# Nanobody variants against a cupin barrel protein from Nitrospirota

## The target and its site

The target is a cupin 2 conserved barrel domain-containing protein from Nitrospirota, and the sequence shown may be just one domain of it.

Target sequence: MHIYNVSDLALNNECECVLGSTDLKTHACYLVYGVLKLDEKERLIKAGKGHEEIVCLTSGEVLLKGEKETFNLKQGQAFHIKGDEAYLMDNAGSVDAVYVIAGGHSEAHNHKWEG

Starting nanobody (VHH): QVQLQESGGGLVQPGGSLRLSCAASGRTESIALMSWFRQAPGKEREFVAVAIRGTDITFYADSVQGRFTVSRDDAKNTVYLQMNSLKPEDTAVYYCAIGEGGGYRITETYWGQGTQVTVSA

Predicted structure:
Amino acid sequence: MHIYNVSDLALNNECECVLGSTDLKTHACYLVYGVLKLDEKERLIKAGKGHEEIVCLTSGEVLLKGEKETFNLKQGQAFHIKGDEAYLMDNAGSVDAVYVIAGGHSEAHNHKWEG
Amino acid sequence: QVQLQESGGGLVQPGGSLRLSCAASGRTESIALMSWFRQAPGKEREFVAVAIRGTDITFYADSVQGRFTVSRDDAKNTVYLQMNSLKPEDTAVYYCAIGEGGGYRITETYWGQGTQVTVSA
Repeated sequence: MHIYNVSDLALNNECECVLGSTDLKTHACYLVYGVLKLDEKERLIKAGKGHEEIVCLTSGEVLLKGEKETFNLKQGQAFHIKGDEAYLMDNAGSVDAVYVIAGGHSEAHNHKWEG
Repeated sequence: QVQLQESGGGLVQPGGSLRLSCAASGRTESIALMSWFRQAPGKEREFVAVAIRGTDITFYADSVQGRFTVSRDDAKNTVYLQMNSLKPEDTAVYYCAIGEGGGYRITETYWGQGTQVTVSA
């Protein structure tokens, strides 16, 4: 059993760490741990092809600017990123923002595309 | 695996226009993300614009929204940045960057050498 120090890994990798199939030896799930520093803006949030994500903010506040909508996410809130969705994320608070992303495979390839 | 060549920079007066180009060569079929960044003297590199391949999605930094337009020519593997209504604060080295789409996250992994844009009276 491996315990991953994701905050340290993120710090040493431009403030974002991905635990994926290379680390986990499985394609069933992945995790992102990220830090958006105070005053940092315009970090792209998009899942890779065939994946979907849930973004959960664990500290701070961010503004998410998507193609169709813009909204804030506060500590303890989460939202779902589907298929082709993408957002730019700005730190909108007074401290570093910390987020965790849970990710997995989209069901789009296993069903007719309508959701 | 991917080589990037920027061009189109130069000296221009305030209110003028420039068009930057970035041609990608090599293994370009996996490119999913084509971005522009810039770095002014004494400042950190900052995001300018991004085009997401396979979609019509583009994003712009607030500071350039409405003045800059990112576009692509997929047949030439080239991304463009049309820069209109240029201001002295747009003076920077502009970098093309690309990201491949085969992983869990899409992020910039190949960077160009940069092209200088100078806006001065």

The site consists mostly of strands and loops. One part includes the target's Leu44, Lys46, Glu67, Ala86 and Leu88 and faces the nanobody's CDR2 and framework. Another includes Glu16, Val18, Ser21, Tyr30, His51 and Glu53 and faces CDR3.

Every structure and outcome here is a prediction, with no binding measurements behind it. Numbering is sequential along each chain and follows no antibody scheme. Edited residues always belong to the nanobody, and the residues they touch belong to the target. Each variant is compared with the parent sequence, the best design up to that point.

## CDR2 and CDR3 contacts

Variant 1 is Ile52Phe + Ile57Met + Ile106Met. Ile52 rests against Lys46, Ile57 only grazes Glu67, Asp84 and Ala86, and Ile106 lies on Lys46 and Gly48. Predicted binding is improved, and all three edits enter the parent sequence. Phe52 reaches Leu44 as well as Lys46, Met57 settles on Glu67 and Ala86, and Met106 adds a backbone hydrogen bond to Lys46. The longer side chains probably cover the surface more fully, offsetting some packing lost by the nanobody's Leu33 and Phe59.

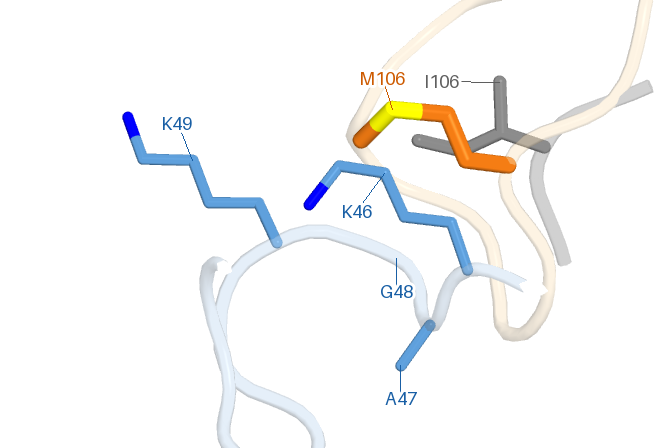
Ile106Met beside the target's Lys46, Ala47, Gly48 and Lys49, with the old side chain gray, the new one orange and target residues blue. Each close-up shows one of several predicted models, with close polar atoms joined by dashes; the text goes by what most predictions agree on, which may be fewer bonds.

Variant 2 is Phe59Leu + Gly101Ala + Arg105His. Phe59 covers Gly66, Ala86 and Leu88, Gly101 makes a backbone hydrogen bond with Lys49, and Arg105 touches Val32 and Lys46 and forms a salt bridge with Glu53. Computed binding goes up, so this becomes the parent sequence. Leu59 contacts Glu67, Ala86, Tyr87 and Leu88, while Ala101 gives up the bond to Lys49. His105 hydrogen-bonds to Glu16 and Glu53 and sits against Val18 and Val32. A compact polar ring may suit this mix of acidic and greasy residues, though no edit can be credited alone.

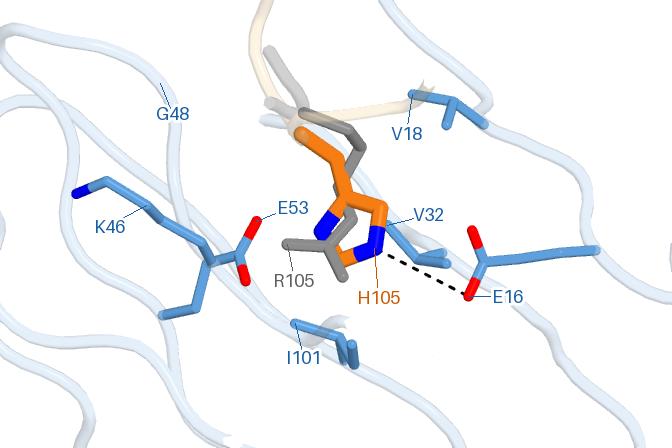
Arg105His among the target's Glu16, Val18, Val32, Lys46 and Glu53.

## The CDR2 patch and position 104

Variant 3 is Leu33Phe + Leu59Ile + Tyr104Ser. Leu33 grazes Leu44, and Leu59 lies on the patch around Ala86. Tyr104 nestles against Gly20, Ser21, Tyr30 and His51, hydrogen-bonding to Ser21 and His27 and, through its backbone, to Tyr30 and Gly48. The variant is predicted to bind far worse, with no reliable placement on the target. A plausible cause is that serine is too short to replace the tyrosine's ring and hydroxyl.

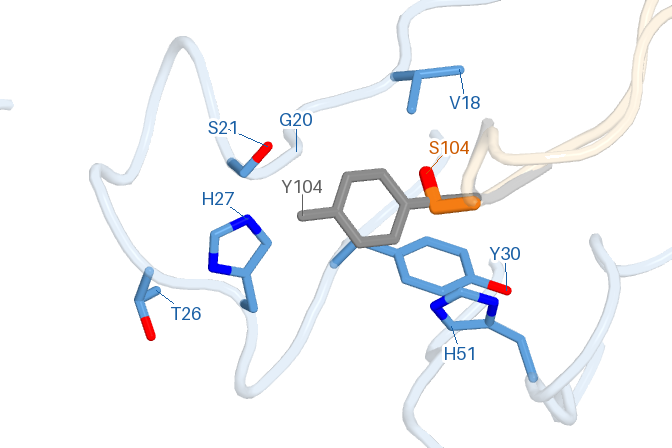
Tyr104Ser with the target's Gly20, Ser21, His27, Tyr30 and His51.

Variant 4, Phe52Ile + Thr58Asp + Leu59Gln, alters the cover over Leu44, Lys46 and Ala86 (Phe52), a light touch on Glu67 (Thr58) and the packing on Tyr87 and Leu88 (Leu59). Computed binding goes down sharply, and the binding mode is uncertain. Less nonpolar surface and a new negative charge near Glu67 could both contribute.

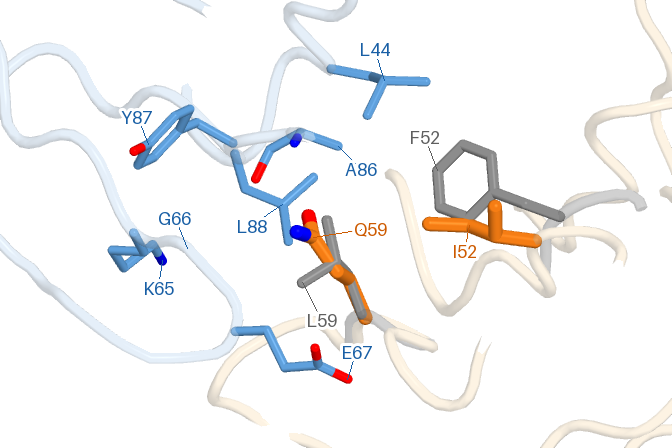
Leu59Gln and Phe52Ile, laid onto the parent's pose, near the target's Leu44, Glu67, Ala86 and Leu88.

Variant 5 is Phe52Met + Ala101Ile + Gly103Glu. Phe52 spans Leu44, Lys46 and Ala86, whereas Ala101 only brushes Lys49, and Gly103 brushes Gly48 and His51. The combination is expected to hurt. Met52 keeps only Lys46, Ile101 finds no steady partner and Glu103 stays peripheral, which points to lost packing at position 52.

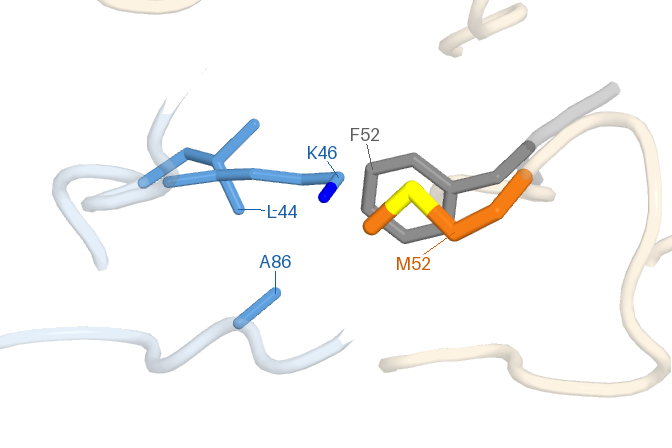
Phe52Met beside the target's Leu44, Lys46 and Ala86.

Variant 6, Phe52Ile + Leu59Phe + Tyr104Arg, changes both residues flanking the target's Ala86 and the ring against its Tyr30 and His51. Predicted binding is greatly reduced, and no dependable complex emerges. The CDR2 edits restore starting residues, so the flexible, charged arginine is a likely additional burden.

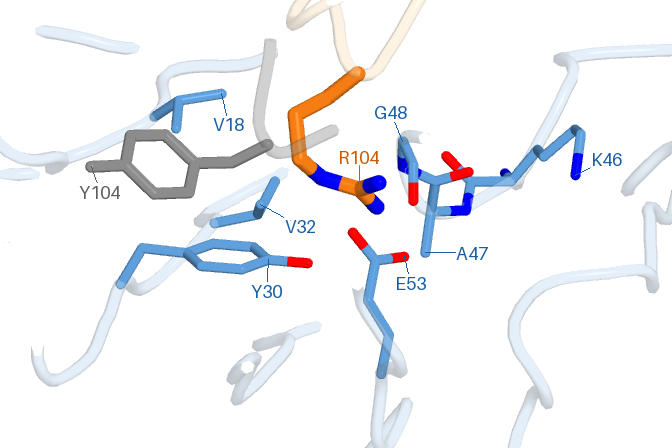
Tyr104Arg, laid onto the parent's pose, near the target's Val18, Tyr30, Lys46 and Glu53.

Variant 7 is Leu33Phe + Phe52Val + Ala101Asn. Leu33 and Phe52 both border Leu44, and Ala101 skims Lys49. This design is predicted to bind much worse. Phe33 now packs against Leu44, but Val52 reaches only Lys46 and Asn101 adds little. A ring at position 33 apparently cannot stand in for one at 52.

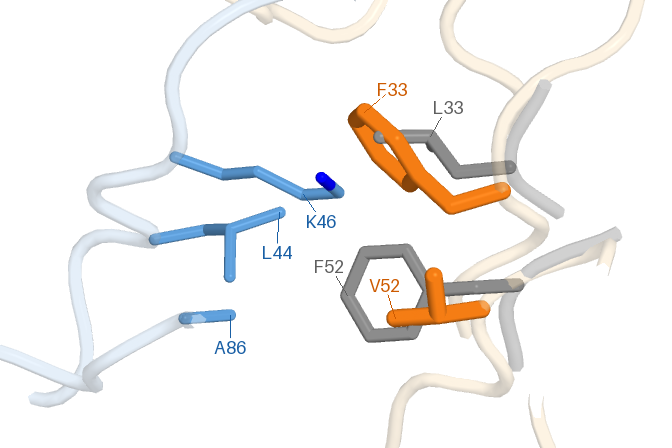
Phe52Val and Leu33Phe with the target's Leu44, Lys46 and Ala86.

Variant 8 is Thr58Tyr + Leu59Met + Gly103Glu. Thr58 and Gly103 make only glancing contacts, while Leu59 sits on Glu67, Ala86, Tyr87 and Leu88. Predicted binding is essentially unchanged, and the parent sequence stays. Met59 keeps all those partners except Glu67, Tyr58 has no steady contact, and Glu103 still just skims the surface. Methionine seems an adequate nonpolar substitute, and the tolerated Glu103 is unlikely to explain variant 5.

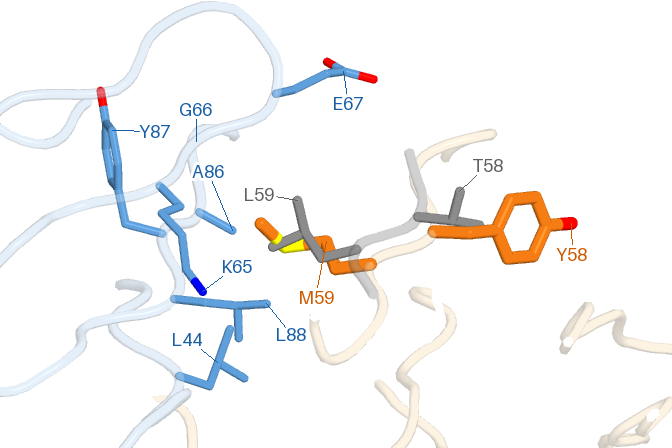
Leu59Met and Thr58Tyr near the target's Glu67, Ala86, Tyr87 and Leu88.

## The aromatic contacts at Leu44 and Tyr30

Variant 9, Phe52Tyr + Gly103Leu + Tyr104Phe, adds a hydroxyl to the ring on Leu44, enlarges the residue beside Gly48 and removes the hydroxyl near Ser21. Computed binding goes down steeply. Tyr52 loses Leu44 and Leu103 gains nothing. Phe104 retains its packing and backbone bonds but not the hydrogen bonds to Ser21 and His27, suggesting that the ring is only part of what tyrosine offers here.

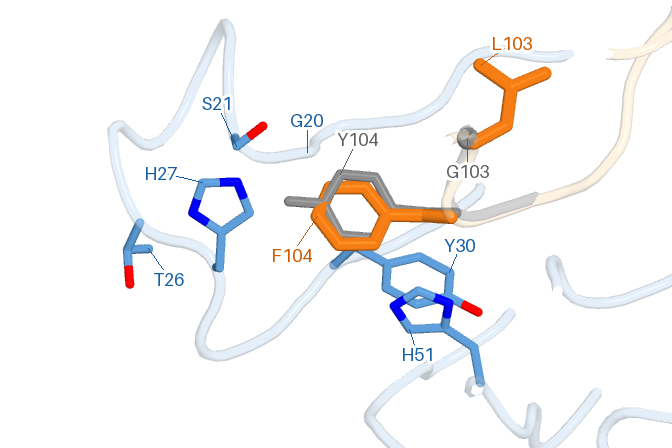
Tyr104Phe and Gly103Leu with the target's Ser21, His27, Tyr30 and His51.

Variant 10 is Phe52Gln + Met57Phe + Tyr104Phe, replacing the contacts on Leu44 and Lys46, on Glu67 and Ala86, and around Ser21, respectively. These edits are expected to hurt badly. Phe57 keeps the methionine's partners, but Gln52 hardly meets the target and Phe104 holds only Tyr30. Both loops appear to lose their grip.

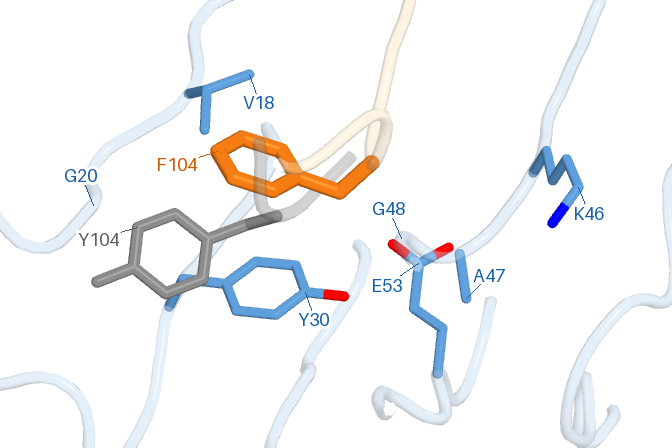
Tyr104Phe near the target's Val18, Gly20, Tyr30 and Gly48.

Variant 11 is Phe52Trp + Gly103Thr + Tyr104Ser. The old residues lie over Leu44, beside Gly48 and against Ser21 and Tyr30, respectively. Predicted binding is strongly reduced, and the nanobody shifts. Trp52 trades Leu44 for Asp84, Thr103 and Ser104 make only faint contact, and the nanobody's Met106 lets go of Lys46 and Gly48. A larger CDR2 ring seems unable to offset a loosened CDR3.

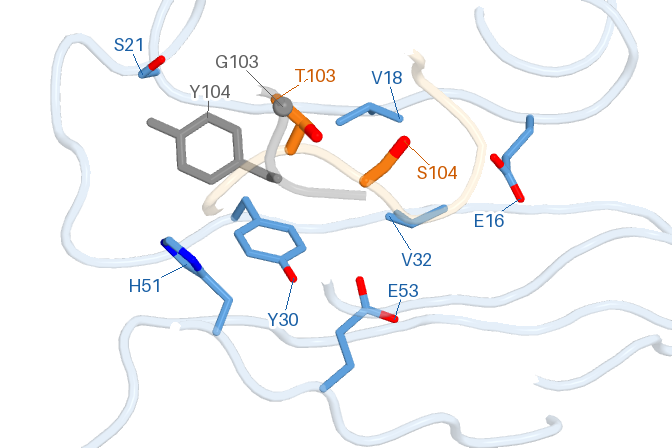
Tyr104Ser and Gly103Thr near the target's Val18, Ser21, Tyr30 and His51.

Variant 12, Phe52Met + Leu59Glu + Tyr104Lys, replaces the residues resting on Leu44, Leu88 and Tyr30. It is predicted to bind far worse and has no trustworthy pose. Glutamate would bring charge to a largely nonpolar patch beside Glu67, and lysine offers no flat ring for packing.

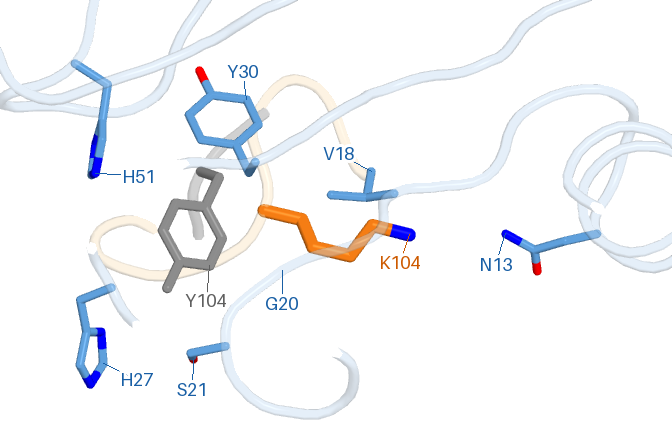
Tyr104Lys, laid onto the parent's pose, among the target's Gly20, Ser21, His27 and Tyr30.

## Around Glu53, Glu67 and the CDR3 tip

Variant 13 is Leu33Trp + His105Trp + Met106Gln. Leu33 grazes Leu44, His105 bonds to Glu16 and Glu53, and Met106 holds Lys46 and Gly48. Computed binding goes down by a wide margin. Trp33 lies against Leu44, but Trp105 and Gln106 have no steady contacts, and the nanobody's Tyr104 loses side-chain hydrogen bonds to Ser21 and His27. Tryptophan may be too bulky for the histidine's place, disturbing the loop.

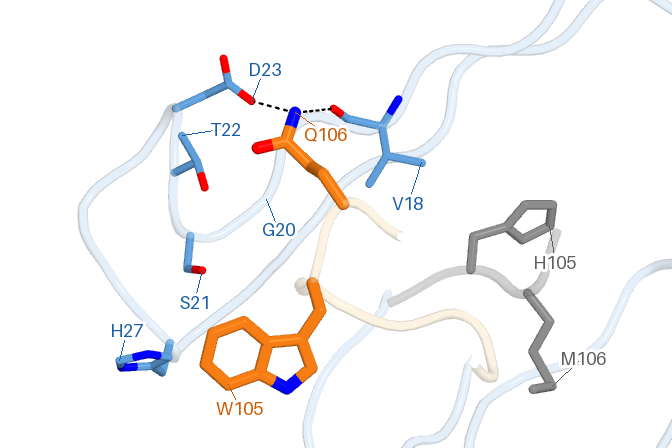
His105Trp and Met106Gln, with the old binder laid onto the new pose, near the target's Val18, Gly20, Ser21 and His27.

Variant 14, Phe52Pro + Thr58Arg + Tyr104Leu, changes the rings on Leu44 and Tyr30 and the light contact with Glu67. Predicted binding is reduced. Pro52 touches only Lys46, and Arg58 forms no salt bridge. Leu104 preserves packing on Gly20, Tyr30 and His51 without bonding to Ser21 or His27. That packing, and the nanobody's Leu33 and Val50 closing onto Leu44, may limit the loss.

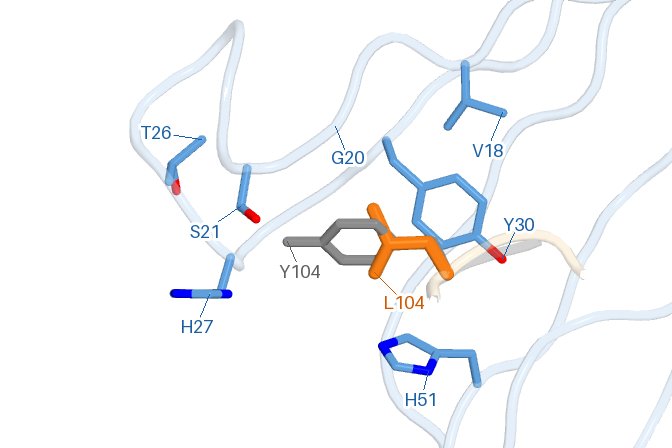
Tyr104Leu among the target's Gly20, Ser21, His27, Tyr30 and His51.

Variant 15 is Phe52Tyr + Leu59Asp + Tyr104Lys, again at the positions covering Leu44, Leu88 and Tyr30. The set is expected to hurt severely, and the placement is unreliable. As in variant 12, putting charges into two packed positions is a likely cause.

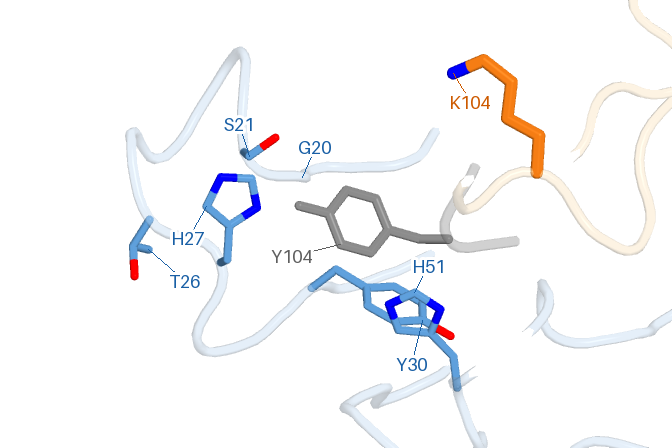
Tyr104Lys, laid onto the parent's pose, near the target's Ser21, His27, Tyr30 and His51.

Variant 16 is Met57His + Thr58Lys + His105Arg. Met57 lies on Glu67 and Ala86, Thr58 skims Glu67, and His105 bridges Glu16 and Glu53. Computed binding goes down markedly. Arg105 forms salt bridges with both glutamates, and His57 and Lys58 gain hydrogen bonds involving backbone atoms. However, position 57 loses Ala86, and the nanobody's Tyr104 loses packing on Ser21 and bonds to His27 and Tyr30. The new polar contacts seem not to repay these losses.

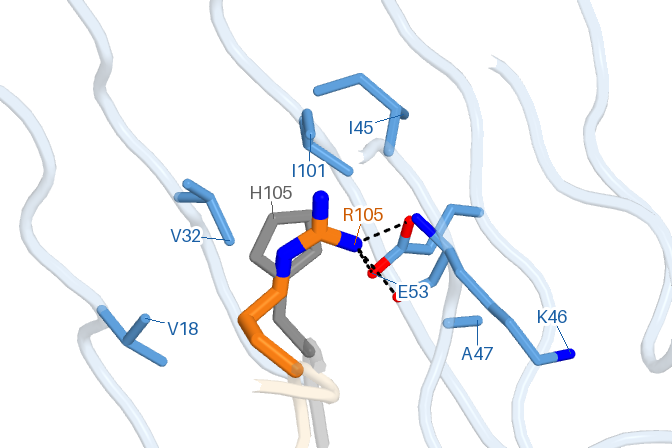
His105Arg with the target's Val18, Val32, Lys46 and Glu53.

Variant 17 is Glu29Ser + Met57Ile + His105Arg. Glu29 has no steady partner, Met57 covers Glu67 and Ala86, and His105 bonds to Glu16 and Glu53. The variant is predicted to bind worse. Ser29 stays free, Ile57 loses Ala86, and Arg105 again forms both salt bridges while Tyr104 suffers the same losses. The repetition suggests that arginine unsettles its neighbour, although position 57 changes both times.

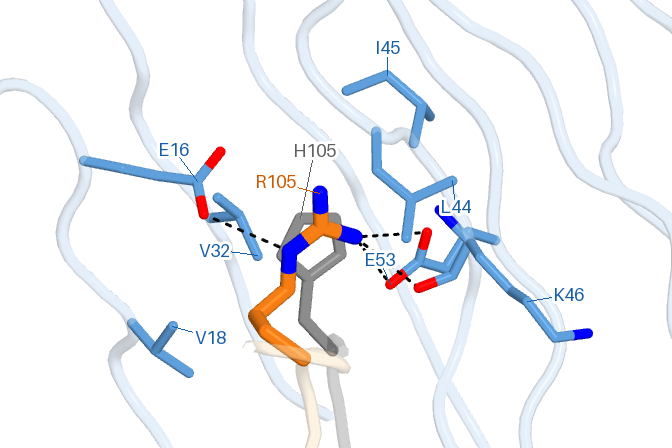
His105Arg among the target's Glu16, Val18, Val32 and Glu53.

Variant 18, Phe52Tyr + Gly103Ser + Tyr104His, alters the residues over Leu44, beside Gly48 and against Ser21. Predicted binding is much reduced, and the pose moves. Tyr52 packs only on Asp84, and Ser103 makes a backbone hydrogen bond to Lys46. His104 keeps Tyr30 and His51 but is probably too short to bond with Ser21 and His27.

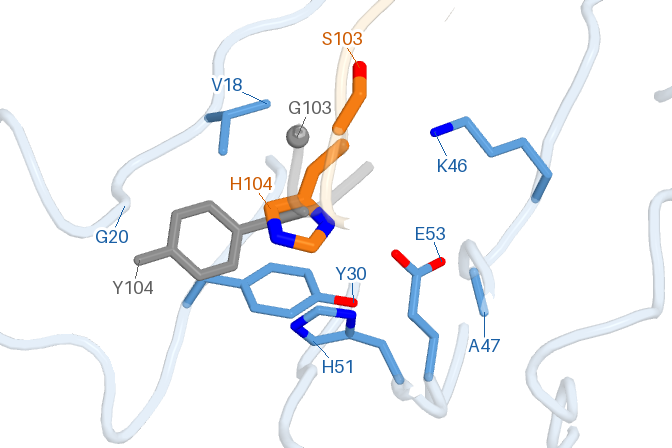
Tyr104His and Gly103Ser near the target's Val18, Tyr30, Lys46 and His51.

## The resulting complex

The best design is variant 2, carrying Ile52Phe + Ile57Met + Phe59Leu + Gly101Ala + Arg105His + Ile106Met. It is predicted to bind far better than the starting nanobody, with a confidently modelled interface.

Final sequence: QVQLQESGGGLVQPGGSLRLSCAASGRTESIALMSWFRQAPGKEREFVAVAFRGTDMTLYADSVQGRFTVSRDDAKNTVYLQMNSLKPEDTAVYYCAIGEAGGYHMTETYWGQGTQVTVSA

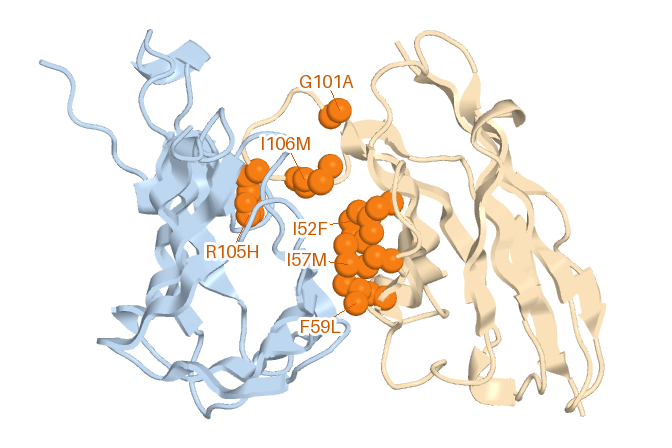
The whole final complex, with the target pale blue, the nanobody pale orange and side chains that differ from the start as orange spheres.

## What this target wants from a binder

The predictions favor a nonpolar CDR2 face joined to a closely fitted, hydrogen-bonding CDR3. Because edits always come in groups, each preference is an inference.

In CDR2, phenylalanine is favored at position 52, where no alternative tried reaches the target's Leu44. Methionine at 57 covers Glu67 and Ala86, and leucine or methionine at 59 covers Ala86, Tyr87 and Leu88. In CDR3, position 104 calls for tyrosine, with both its ring and its hydroxyl. Histidine at 105 serves the target's Glu16 and Glu53, and methionine at 106 rests on Lys46 and Gly48.

The unedited framework also contributes: the nanobody's Phe47 lies on the target's Glu42 and Leu88, and its Arg45 and Asp62 form salt bridges with the target's Glu14 and Lys65. Positions 58, 101 and 103 contribute little direct contact.

The predictions argue against replacing the nanobody's Phe52 or Tyr104, placing polar or charged side chains at 59, or enlarging 105 to arginine or tryptophan, even where salt bridges result.